# Antibody substitutions against a DUF465 protein

Target, a DUF465 domain-containing protein from Thermodesulfobacteriales: MDKELIRQYAEKNPEIRELFERHQSLERELENLLRRVYLTSEEEIRKKQIQKEKLALKDRIYALIKREGG

Starting antibody Fv: VH: EVQLQESGPGLVKPSQSLSLTCTVTGYSSTSVYSWNWLRQLPGNKLEWMGYILSSGSTYYNPSLKRRISITRDTSKNQFFLQLNSVTTEDTATYYCARRTLVIIPYKIYWGQGTSVTVSS VL: DIQMTQTTSSLSASLGDRVTISCRASQDISKFLNWYQQKPDGTVKLLIYYASNLESGVPSRFSGSGSGTDYSLTISNLDQDDIATYFCQQDLFPPYTFGGGTKLEIK

Structure prediction before any mutation:
Amino acid sequence: MDKELIRQYAEKNPEIRELFERHQSLERELENLLRRVYLTSEEEIRKKQIQKEKLALKDRIYALIKREGG
Amino acid sequence: EVQLQESGPGLVKPSQSLSLTCTVTGYSSTSVYSWNWLRQLPGNKLEWMGYILSSGSTYYNPSLKRRISITRDTSKNQFFLQLNSVTTEDTATYYCARRTLVIIPYKIYWGQGTSVTVSS
Amino acid sequence: DIQMTQTTSSLSASLGDRVTISCRASQDISKFLNWYQQKPDGTVKLLIYYASNLESGVPSRFSGSGSGTDYSLTISNLDQDDIATYFCQQDLFPPYTFGGGTKLEIK
């Protein structure tokens, strides 16, 4: 994920900015979960949900960037 | 629970401006939203018209050829549609909607719709 | 702009049937596909988001699938309350475009 490119577009596009901020927040939450030795069943579900949402956010951010660049 | 309601005149003459209000009531989360206008033209044609973000930034459907303006009054929990230089082709049911910017979970609430006829 | 096509404009089925409504996008929309139900009184409700995620409060007999350009909504065990028009909508980037709708009637 090219965060510098995304930050450049986020300065000009509030929707990209909001999506990127959400992605970064989820990345921090995921990092905290991955530092734990054991996860509860609920934490495993949350981890999978975060991974799914991060992927969808990335795909949408790049689609919006492509729309603006094209 | 969040509720949206459209209001405004049901009849507008050609060449005039159409003005509608969306009033938002009920509890809201702290999520970031887009505040949307949509319309349903004859033949089940749903068309997204544009949005305003919490930041005040707008994006409009190019099909409306800069005839559209969307504004917001946060103190009254309202946002507004203005469509200039209307023709009979603008006859439709108009909806407002509030949606989350994130995809999971996606949340959207629609108003009930208000019928607008453009006629001499 | 991304064009959304629902080739079936109306569908007639019996109570208890299973029906599938198709939706095609003019380009890959990466599962950014929503399904809406519009009742005869004009009210619109979200059924499915991100191709396959069921909205809270929607009966589990509704399901969505698909990827790329081809998506579908399946309604199992059809009920009288399912009389409505069903729209797909891409949510990848604006303008956010809709299919032409599929009107479901119960015989």
């Amino acid at each position: 994920m090219d965060k510098e490119l995304i930050r450049q577009y986020a300065e000009k596009n509030p929707e990209i900015r909001e999506l990127f901020e959400r992605h970064q927040s989820l990345e921090r939450e995921l990092e905290n979960l991955l530092r734990r030795v054991y996860l509860t069943s609920e934490e495993e579900i949350r981890k999978k949900q975060i991974q799914k949402e991060k992927l969808a956010l990335k795909d949408r951010i790049y689609a919006l960037i492509k729309r603006e660049g094209g | 629970e969040v509720q949206l309601q459209e209001s405004g005149p049901g009849l507008v003459k050609p060449s005039q401006s159409l003005s509608l209000t969306c009033t938002v009531t009920g509890y809201s989360s702290t999520s970031v939203y887009s505040w949307n206008w949509l319309r349903q033209l004859p033949g089940n044609k749903l068309e997204w018209m544009g949005y305003i973000l919490s930041s005040g930034s707008t994006y409009y459907n190019p099909s409306l050829k800069r005839r559209i303006s969307i504004t917001r009054d946060t103190s009254k929990n309202q946002f507004f549609l203005q469509l200039n230089s209307v023709t009979t082709e603008d006859t439709a049911t108009y909806y407002c909607a509030r949606r989350t910017l994130v995809i999971i979970p996606y949340k959207i609430y629609w108003g009930q719709g208000t019928s607008v006829t453009v006629s001499s | 702009d991304i064009q959304m096509t629902q080739t079936t404009s109306s569908l007639s089925a019996s109570l208890g049937d299973r029906v599938t409504i198709s939706c095609r996008a003019s380009q890959d929309i990466s599962k950014f596909l929503n399904w809406y139900q519009q009742k005869p009184d004009g009210t619109v409700k979200l059924l499915i988001y991100y191709a396959s995620n069921l909205e809270s409060g929607v009966p589990s007999r509704f399901s969505g699938s698909g990827s790329g350009t081809d998506y579908s909504l399946t309604i199992s065990n059809l009920d009288q309350d399912d009389i409505a028009t069903y729209f797909c909508q891409q949510d990848l980037f604006p303008p956010y475009t809709f299919g032409g709708g599929t009107k479901l009637e119960i015989k």

The site is largely helical and highly charged. CDR-H1 and CDR-H2 meet the target's P14, E15 and E18, while the light chain lies along K52, A56, D59, R60, A63 and R67. CDR-H3 spans both stretches, reaching E18, R22, K52, E53 and R60.

H: and L: mark the antibody's heavy and light chains, each numbered sequentially; unprefixed residues are the target's. All structures and binding outcomes here are computed, not measured. Each variant is compared with the parent, the best design up to that point.

## H:S55->F

H:S55->F is predicted to be severely damaging. The CDR-H2 serine only grazes P14, and with phenylalanine the complex cannot be modelled reliably. The ring may be too bulky here, but no contacts are available to confirm that.

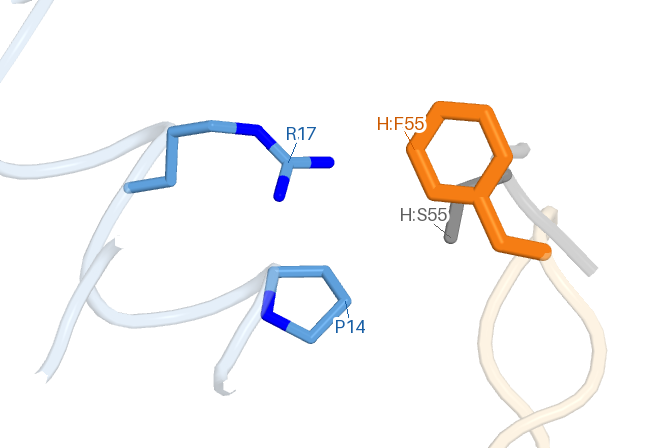
H:S55->F near P14 and R17, with the old side chain gray, the new one orange and target residues blue. In every panel, a dashed line is a polar contact in that particular model; the text goes by what most predictions agree on, which may be fewer bonds.

## L:S30->L

L:S30->L ranks higher and becomes the parent. Serine at this CDR-L1 position has no stable contact, whereas leucine packs against D59. Its longer side chain probably bridges a gap; even an acidic residue offers some carbon surface to rest on.

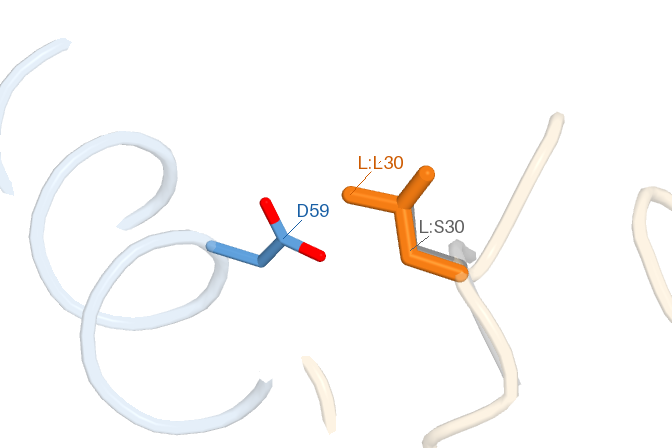
L:S30->L beside D59.

## H:V102->I

With H:V102->I the ranking is essentially unchanged, and the parent stays. Both branched side chains lie against R22 from CDR-H3, so the extra carbon apparently adds little.

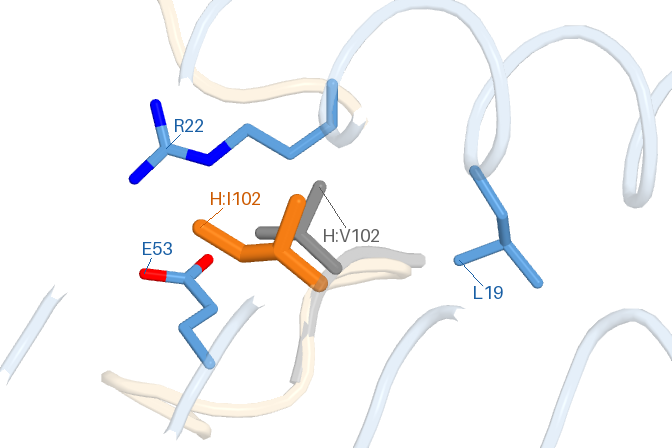
H:V102->I with L19, R22 and E53.

## H:S57->I and H:P105->D

Together, H:S57->I and H:P105->D are predicted to be harmful and are dropped. Isoleucine keeps the serine's contact with P14, while aspartate loses the proline's faint touch on R22. H:I103 and H:I104 gain backbone hydrogen bonds to E53, but packing is lost between H:L101 and E18, H:I104 and K52, and L:F32 and D59. Removing proline may reshape CDR-H3, though neither substitution is isolated.

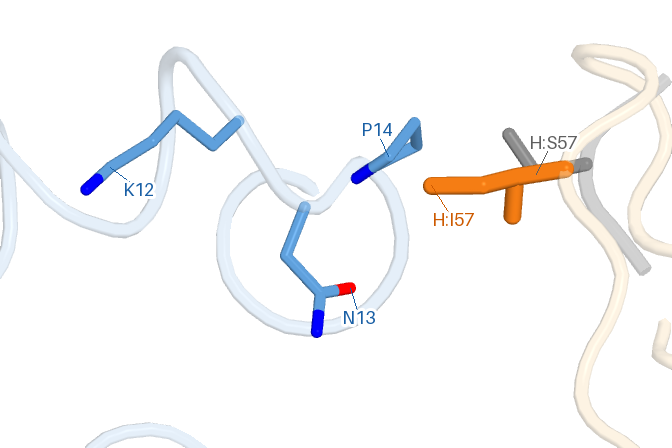
H:S57->I with K12, N13 and P14.

## H:V32->L

H:V32->L is predicted to be tolerated, without improving on the parent, so valine remains. Either aliphatic residue rests against E18 from CDR-H1, and the longer one finds no new partner.

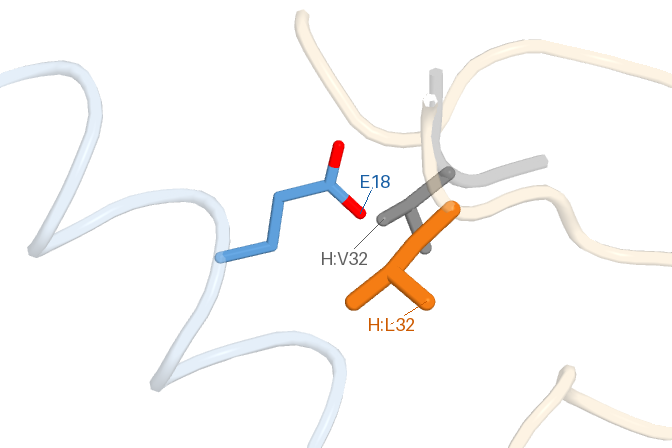
H:V32->L beside E18.

## H:L53->P

H:L53->P gives a poorer predicted binder and is set aside. Leucine covers P14 and E15, while proline hardly reaches P14; L:F32 also leaves D59. Proline's short reach and constrained backbone likely suit this part of CDR-H2 poorly.

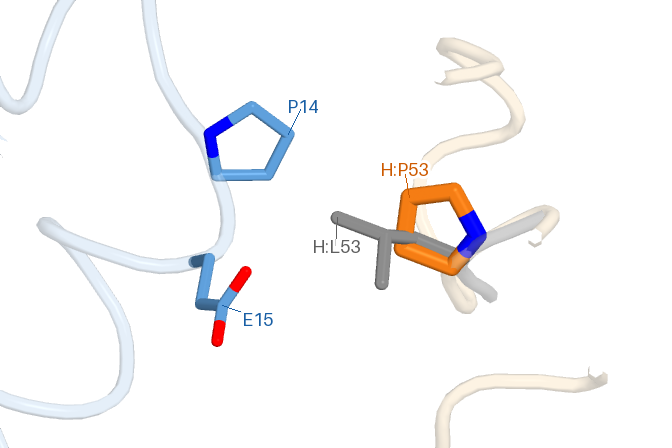
H:L53->P with P14 and E15.

## L:L30->H and L:F32->Y

The variant combining L:L30->H and L:F32->Y ranks far lower and is discarded. Histidine loses the leucine's contact with D59. Tyrosine still lies against R60 and hydrogen-bonds to its backbone, but gives up the phenylalanine's packing on A56 and D59. The new bond seems a poor exchange for that nonpolar coverage, although the two effects cannot be separated.

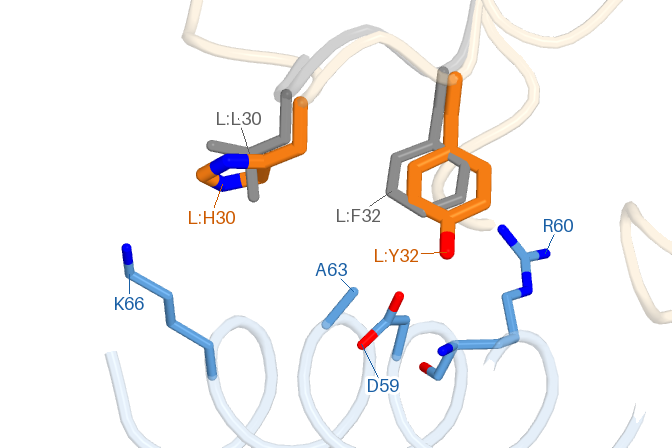
L:L30->H and L:F32->Y with D59, R60, A63 and K66, the old binder superposed on the new pose.

## L:L30->V

L:L30->V is predicted to be harmful, so leucine stays. Both residues touch D59, and the contacts alone do not explain the difference. The shorter valine may fill the space less completely.

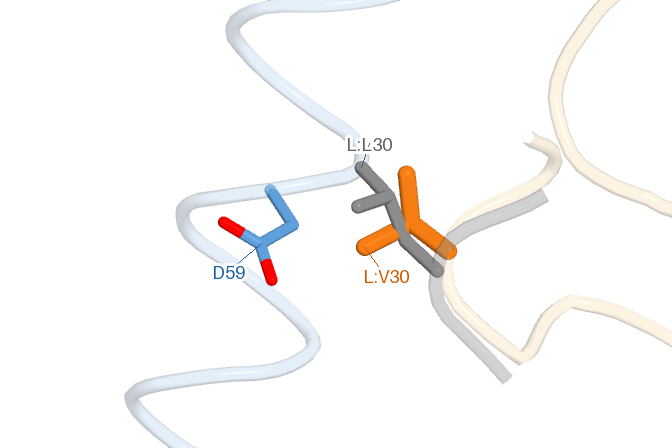
L:L30->V beside D59.

## L:F93->D

L:F93->D ranks lower and is not kept. In CDR-L3, packing against R67 gives way to a salt bridge with it, and L:Y96 gains packing on R60. An exposed charge pair may not repay the cost of stripping water from its partners.

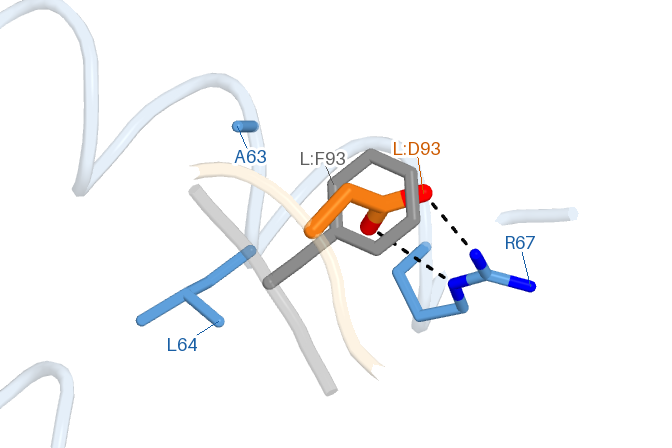
L:F93->D with A63, L64 and R67.

## H:I104->F

H:I104->F yields a better predicted binder and is carried forward. Phenylalanine keeps the packing on K52 and E53 but loses a backbone hydrogen bond to R22. Elsewhere, H:R99 gains a salt bridge with E15 and L:F32 leaves D59. The broad ring plausibly covers the carbon stems of K52 and E53 better than isoleucine does.

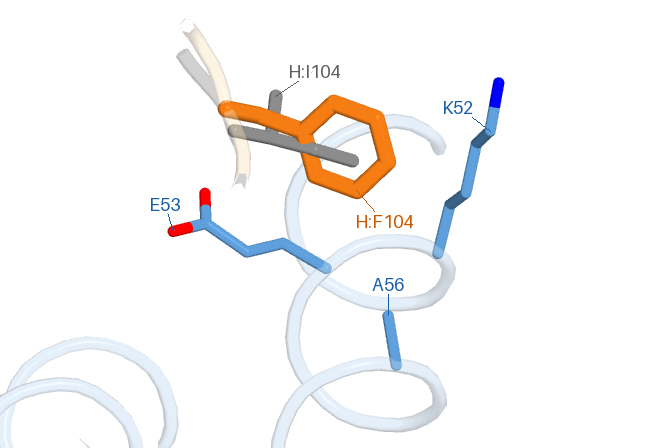
H:I104->F with K52, E53 and A56.

## H:Y51->I and H:S55->R

Pairing H:Y51->I with H:S55->R is predicted to be damaging, and the parent stands. Isoleucine cannot replace the tyrosine's hydrogen bond to E15. Arginine, unlike the serine that brushes P14, forms a salt bridge with E21, but it also approaches the like-charged R17. H:V32 loses E18 as well. Either substitution could be responsible.

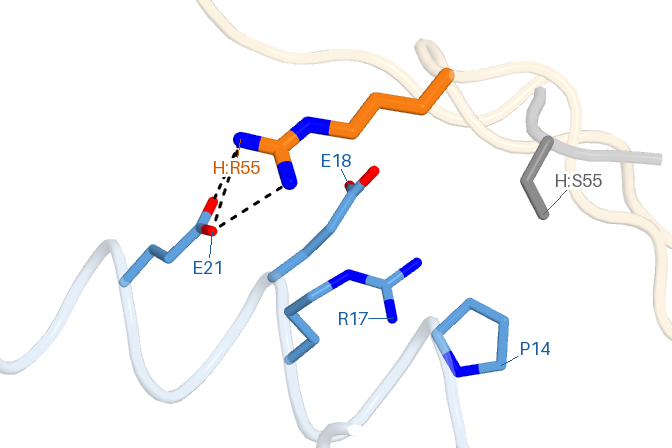
H:S55->R with P14, R17, E18 and E21.

## H:F104->E and L:L92->E

H:F104->E with L:L92->E ranks much lower and is rejected. In the parent, phenylalanine lies on K52 and E53, while leucine packs against A63 and makes a backbone hydrogen bond to R60. The variant has no dependable pose. Placing charges at these packing positions is probably costly, despite the basic residues nearby.

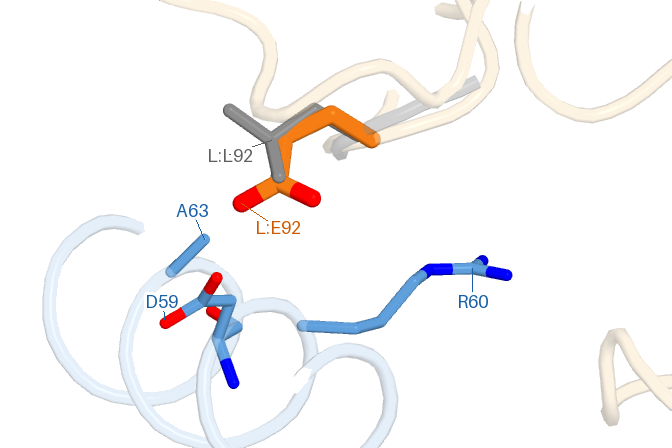
L:L92->E with D59, R60 and A63, the variant overlaid on the earlier design's pose.

## H:S57->I and H:R99->L

Combining H:S57->I and H:R99->L makes a poorer predicted binder, and neither is retained. Isoleucine again simply keeps the P14 contact. Leucine removes the arginine's close approach to R60, but also its salt bridge with E15. New hydrogen bonds join H:S55 to E18 and the H:I103 backbone to E53, while H:V32 loses E18, H:L53 loses P14 and L:Y96 loses its bond to E15. Loosening around this acidic patch may outweigh the relief from repulsion.

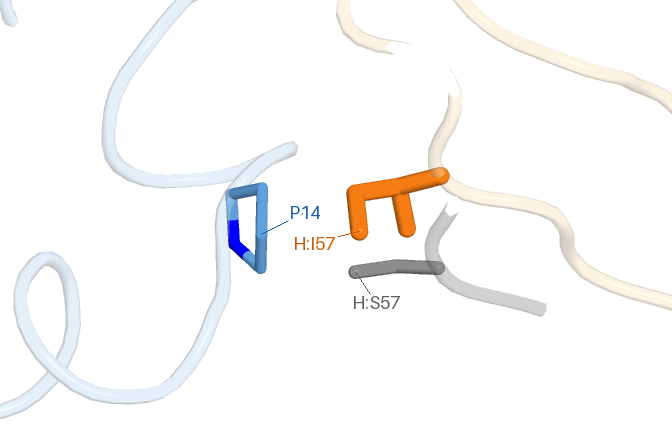
H:S57->I beside P14.

## H:S57->Y and L:F93->S

H:S57->Y plus L:F93->S is predicted to be advantageous, and both enter the parent. Tyrosine extends the serine's contact from P14 to N13. In CDR-L3, serine only skims A63 and R67, where phenylalanine packs, but neighboring L:P94 now reaches L64. L:Y96 loses its bond to E15. The gain could come from the new ring, from CDR-L3 settling differently, or from both.

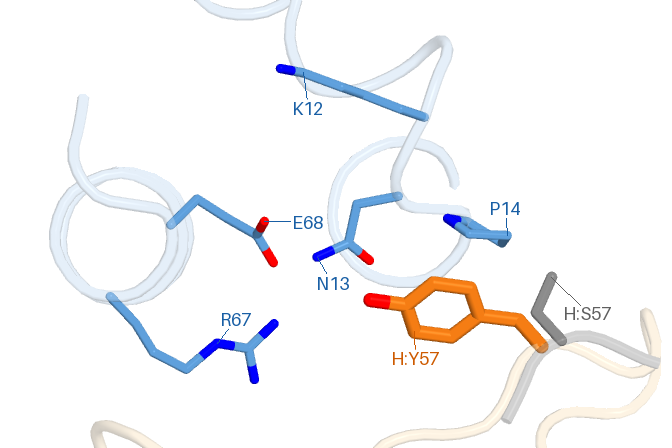
H:S57->Y with K12, N13, P14, R67 and E68.

## H:L53->H and L:Y96->Q

The pair H:L53->H and L:Y96->Q is predicted to be harmless but no better, so it is not adopted. Histidine keeps P14 and trades packing on E15 for a hydrogen bond to E18. Glutamine loses the tyrosine's hydrogen bond to R60, and H:Y51 stops packing on E15. These changes may offset each other, or each may matter little.

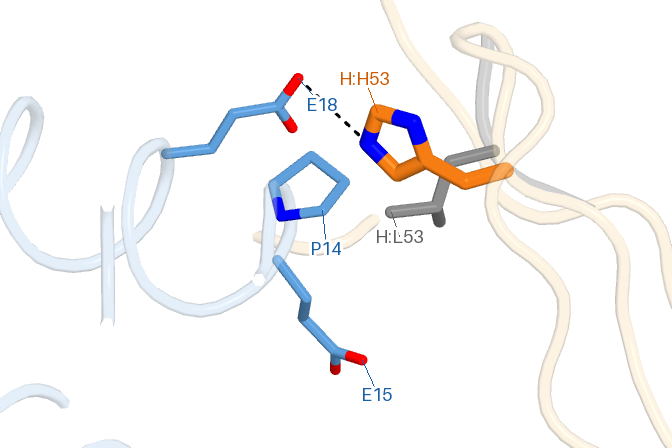
H:L53->H with P14, E15 and E18.

## L:Y96->T

L:Y96->T is predicted to be helpful and becomes the parent. Threonine has no stable target contact, so the hydrogen bond to R60 disappears, as does the salt bridge from L:D91 to R60. Meanwhile, H:Y57 gains a hydrogen bond to N13 and the L:L92 backbone gains one to R60. The benefit is probably indirect, with the smaller side chain letting the loops seat differently.

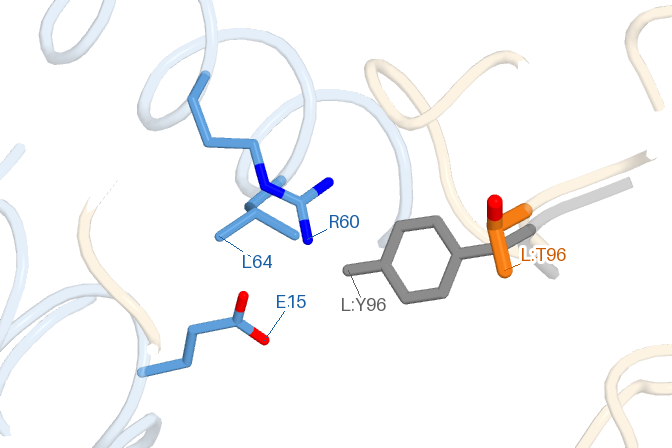
L:Y96->T with E15, R60 and L64.

## H:Y57->T and L:Y50->R

With H:Y57->T and L:Y50->R, the variant ranks far lower and the parent is kept. H:Y57 covers N13 and P14 and hydrogen-bonds to N13, while L:Y50 in CDR-L2 rests on K52 and A56. No trustworthy pose emerges without them. Lost ring packing and repulsion between arginine and K52 are both plausible causes.

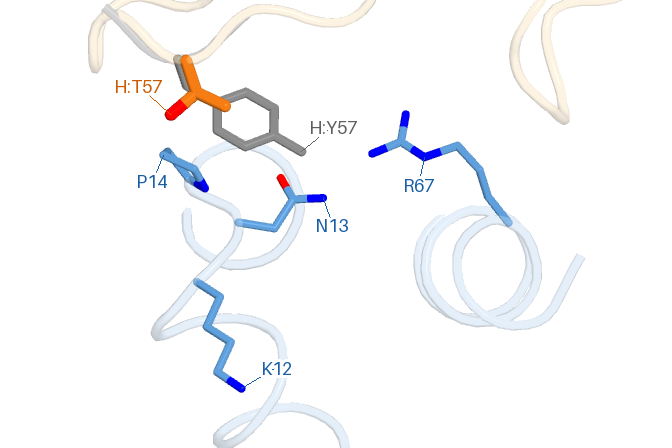
H:Y57->T with K12, N13, P14 and R67, the variant overlaid on the earlier design's pose.

## The resulting design

The best design carries H:S57->Y, H:I104->F, L:S30->L, L:F93->S and L:Y96->T. It ranks far higher than the start, and its interface is predicted with confidence.

Final sequence: VH: EVQLQESGPGLVKPSQSLSLTCTVTGYSSTSVYSWNWLRQLPGNKLEWMGYILSSGYTYYNPSLKRRISITRDTSKNQFFLQLNSVTTEDTATYYCARRTLVIFPYKIYWGQGTSVTVSS VL: DIQMTQTTSSLSASLGDRVTISCRASQDILKFLNWYQQKPDGTVKLLIYYASNLESGVPSRFSGSGSGTDYSLTISNLDQDDIATYFCQQDLSPPTTFGGGTKLEIK

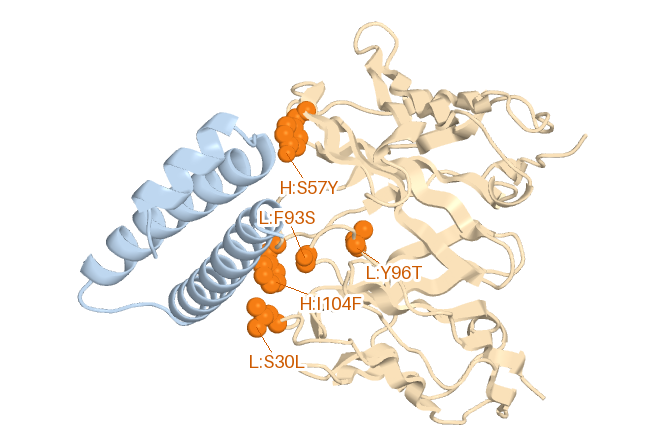
The final complex, with the target pale blue, the binder pale orange and side chains that differ from the start as orange spheres.

## What this target wants

Despite the site's charge, the predictions favor nonpolar and aromatic packing. The clearest cases, each tested alone, are leucine at L:30 against D59 and phenylalanine at H:104 across K52 and E53. H:I103, L:F32, L:Y50 and L:L92 cover the surface from K52 to A63, and L:P94 meets L64 and R67.

On the other stretch, the favored design has H:Y51 bonding to E15, H:L53 over P14 and E15, and H:Y57 on N13 and P14, though the support for both tyrosines comes from paired substitutions. H:32 accepts valine or leucine against E18, and H:102 accepts valine or isoleucine against R22. At L:96, threonine is preferred to tyrosine even without a direct contact.

The predictions argue against bulk at H:55, proline at H:53 and shortening L:30. They also counsel caution with added charge: every variant introducing aspartate, glutamate or arginine ranks lower, even with a new salt bridge, although most of these carry a second substitution.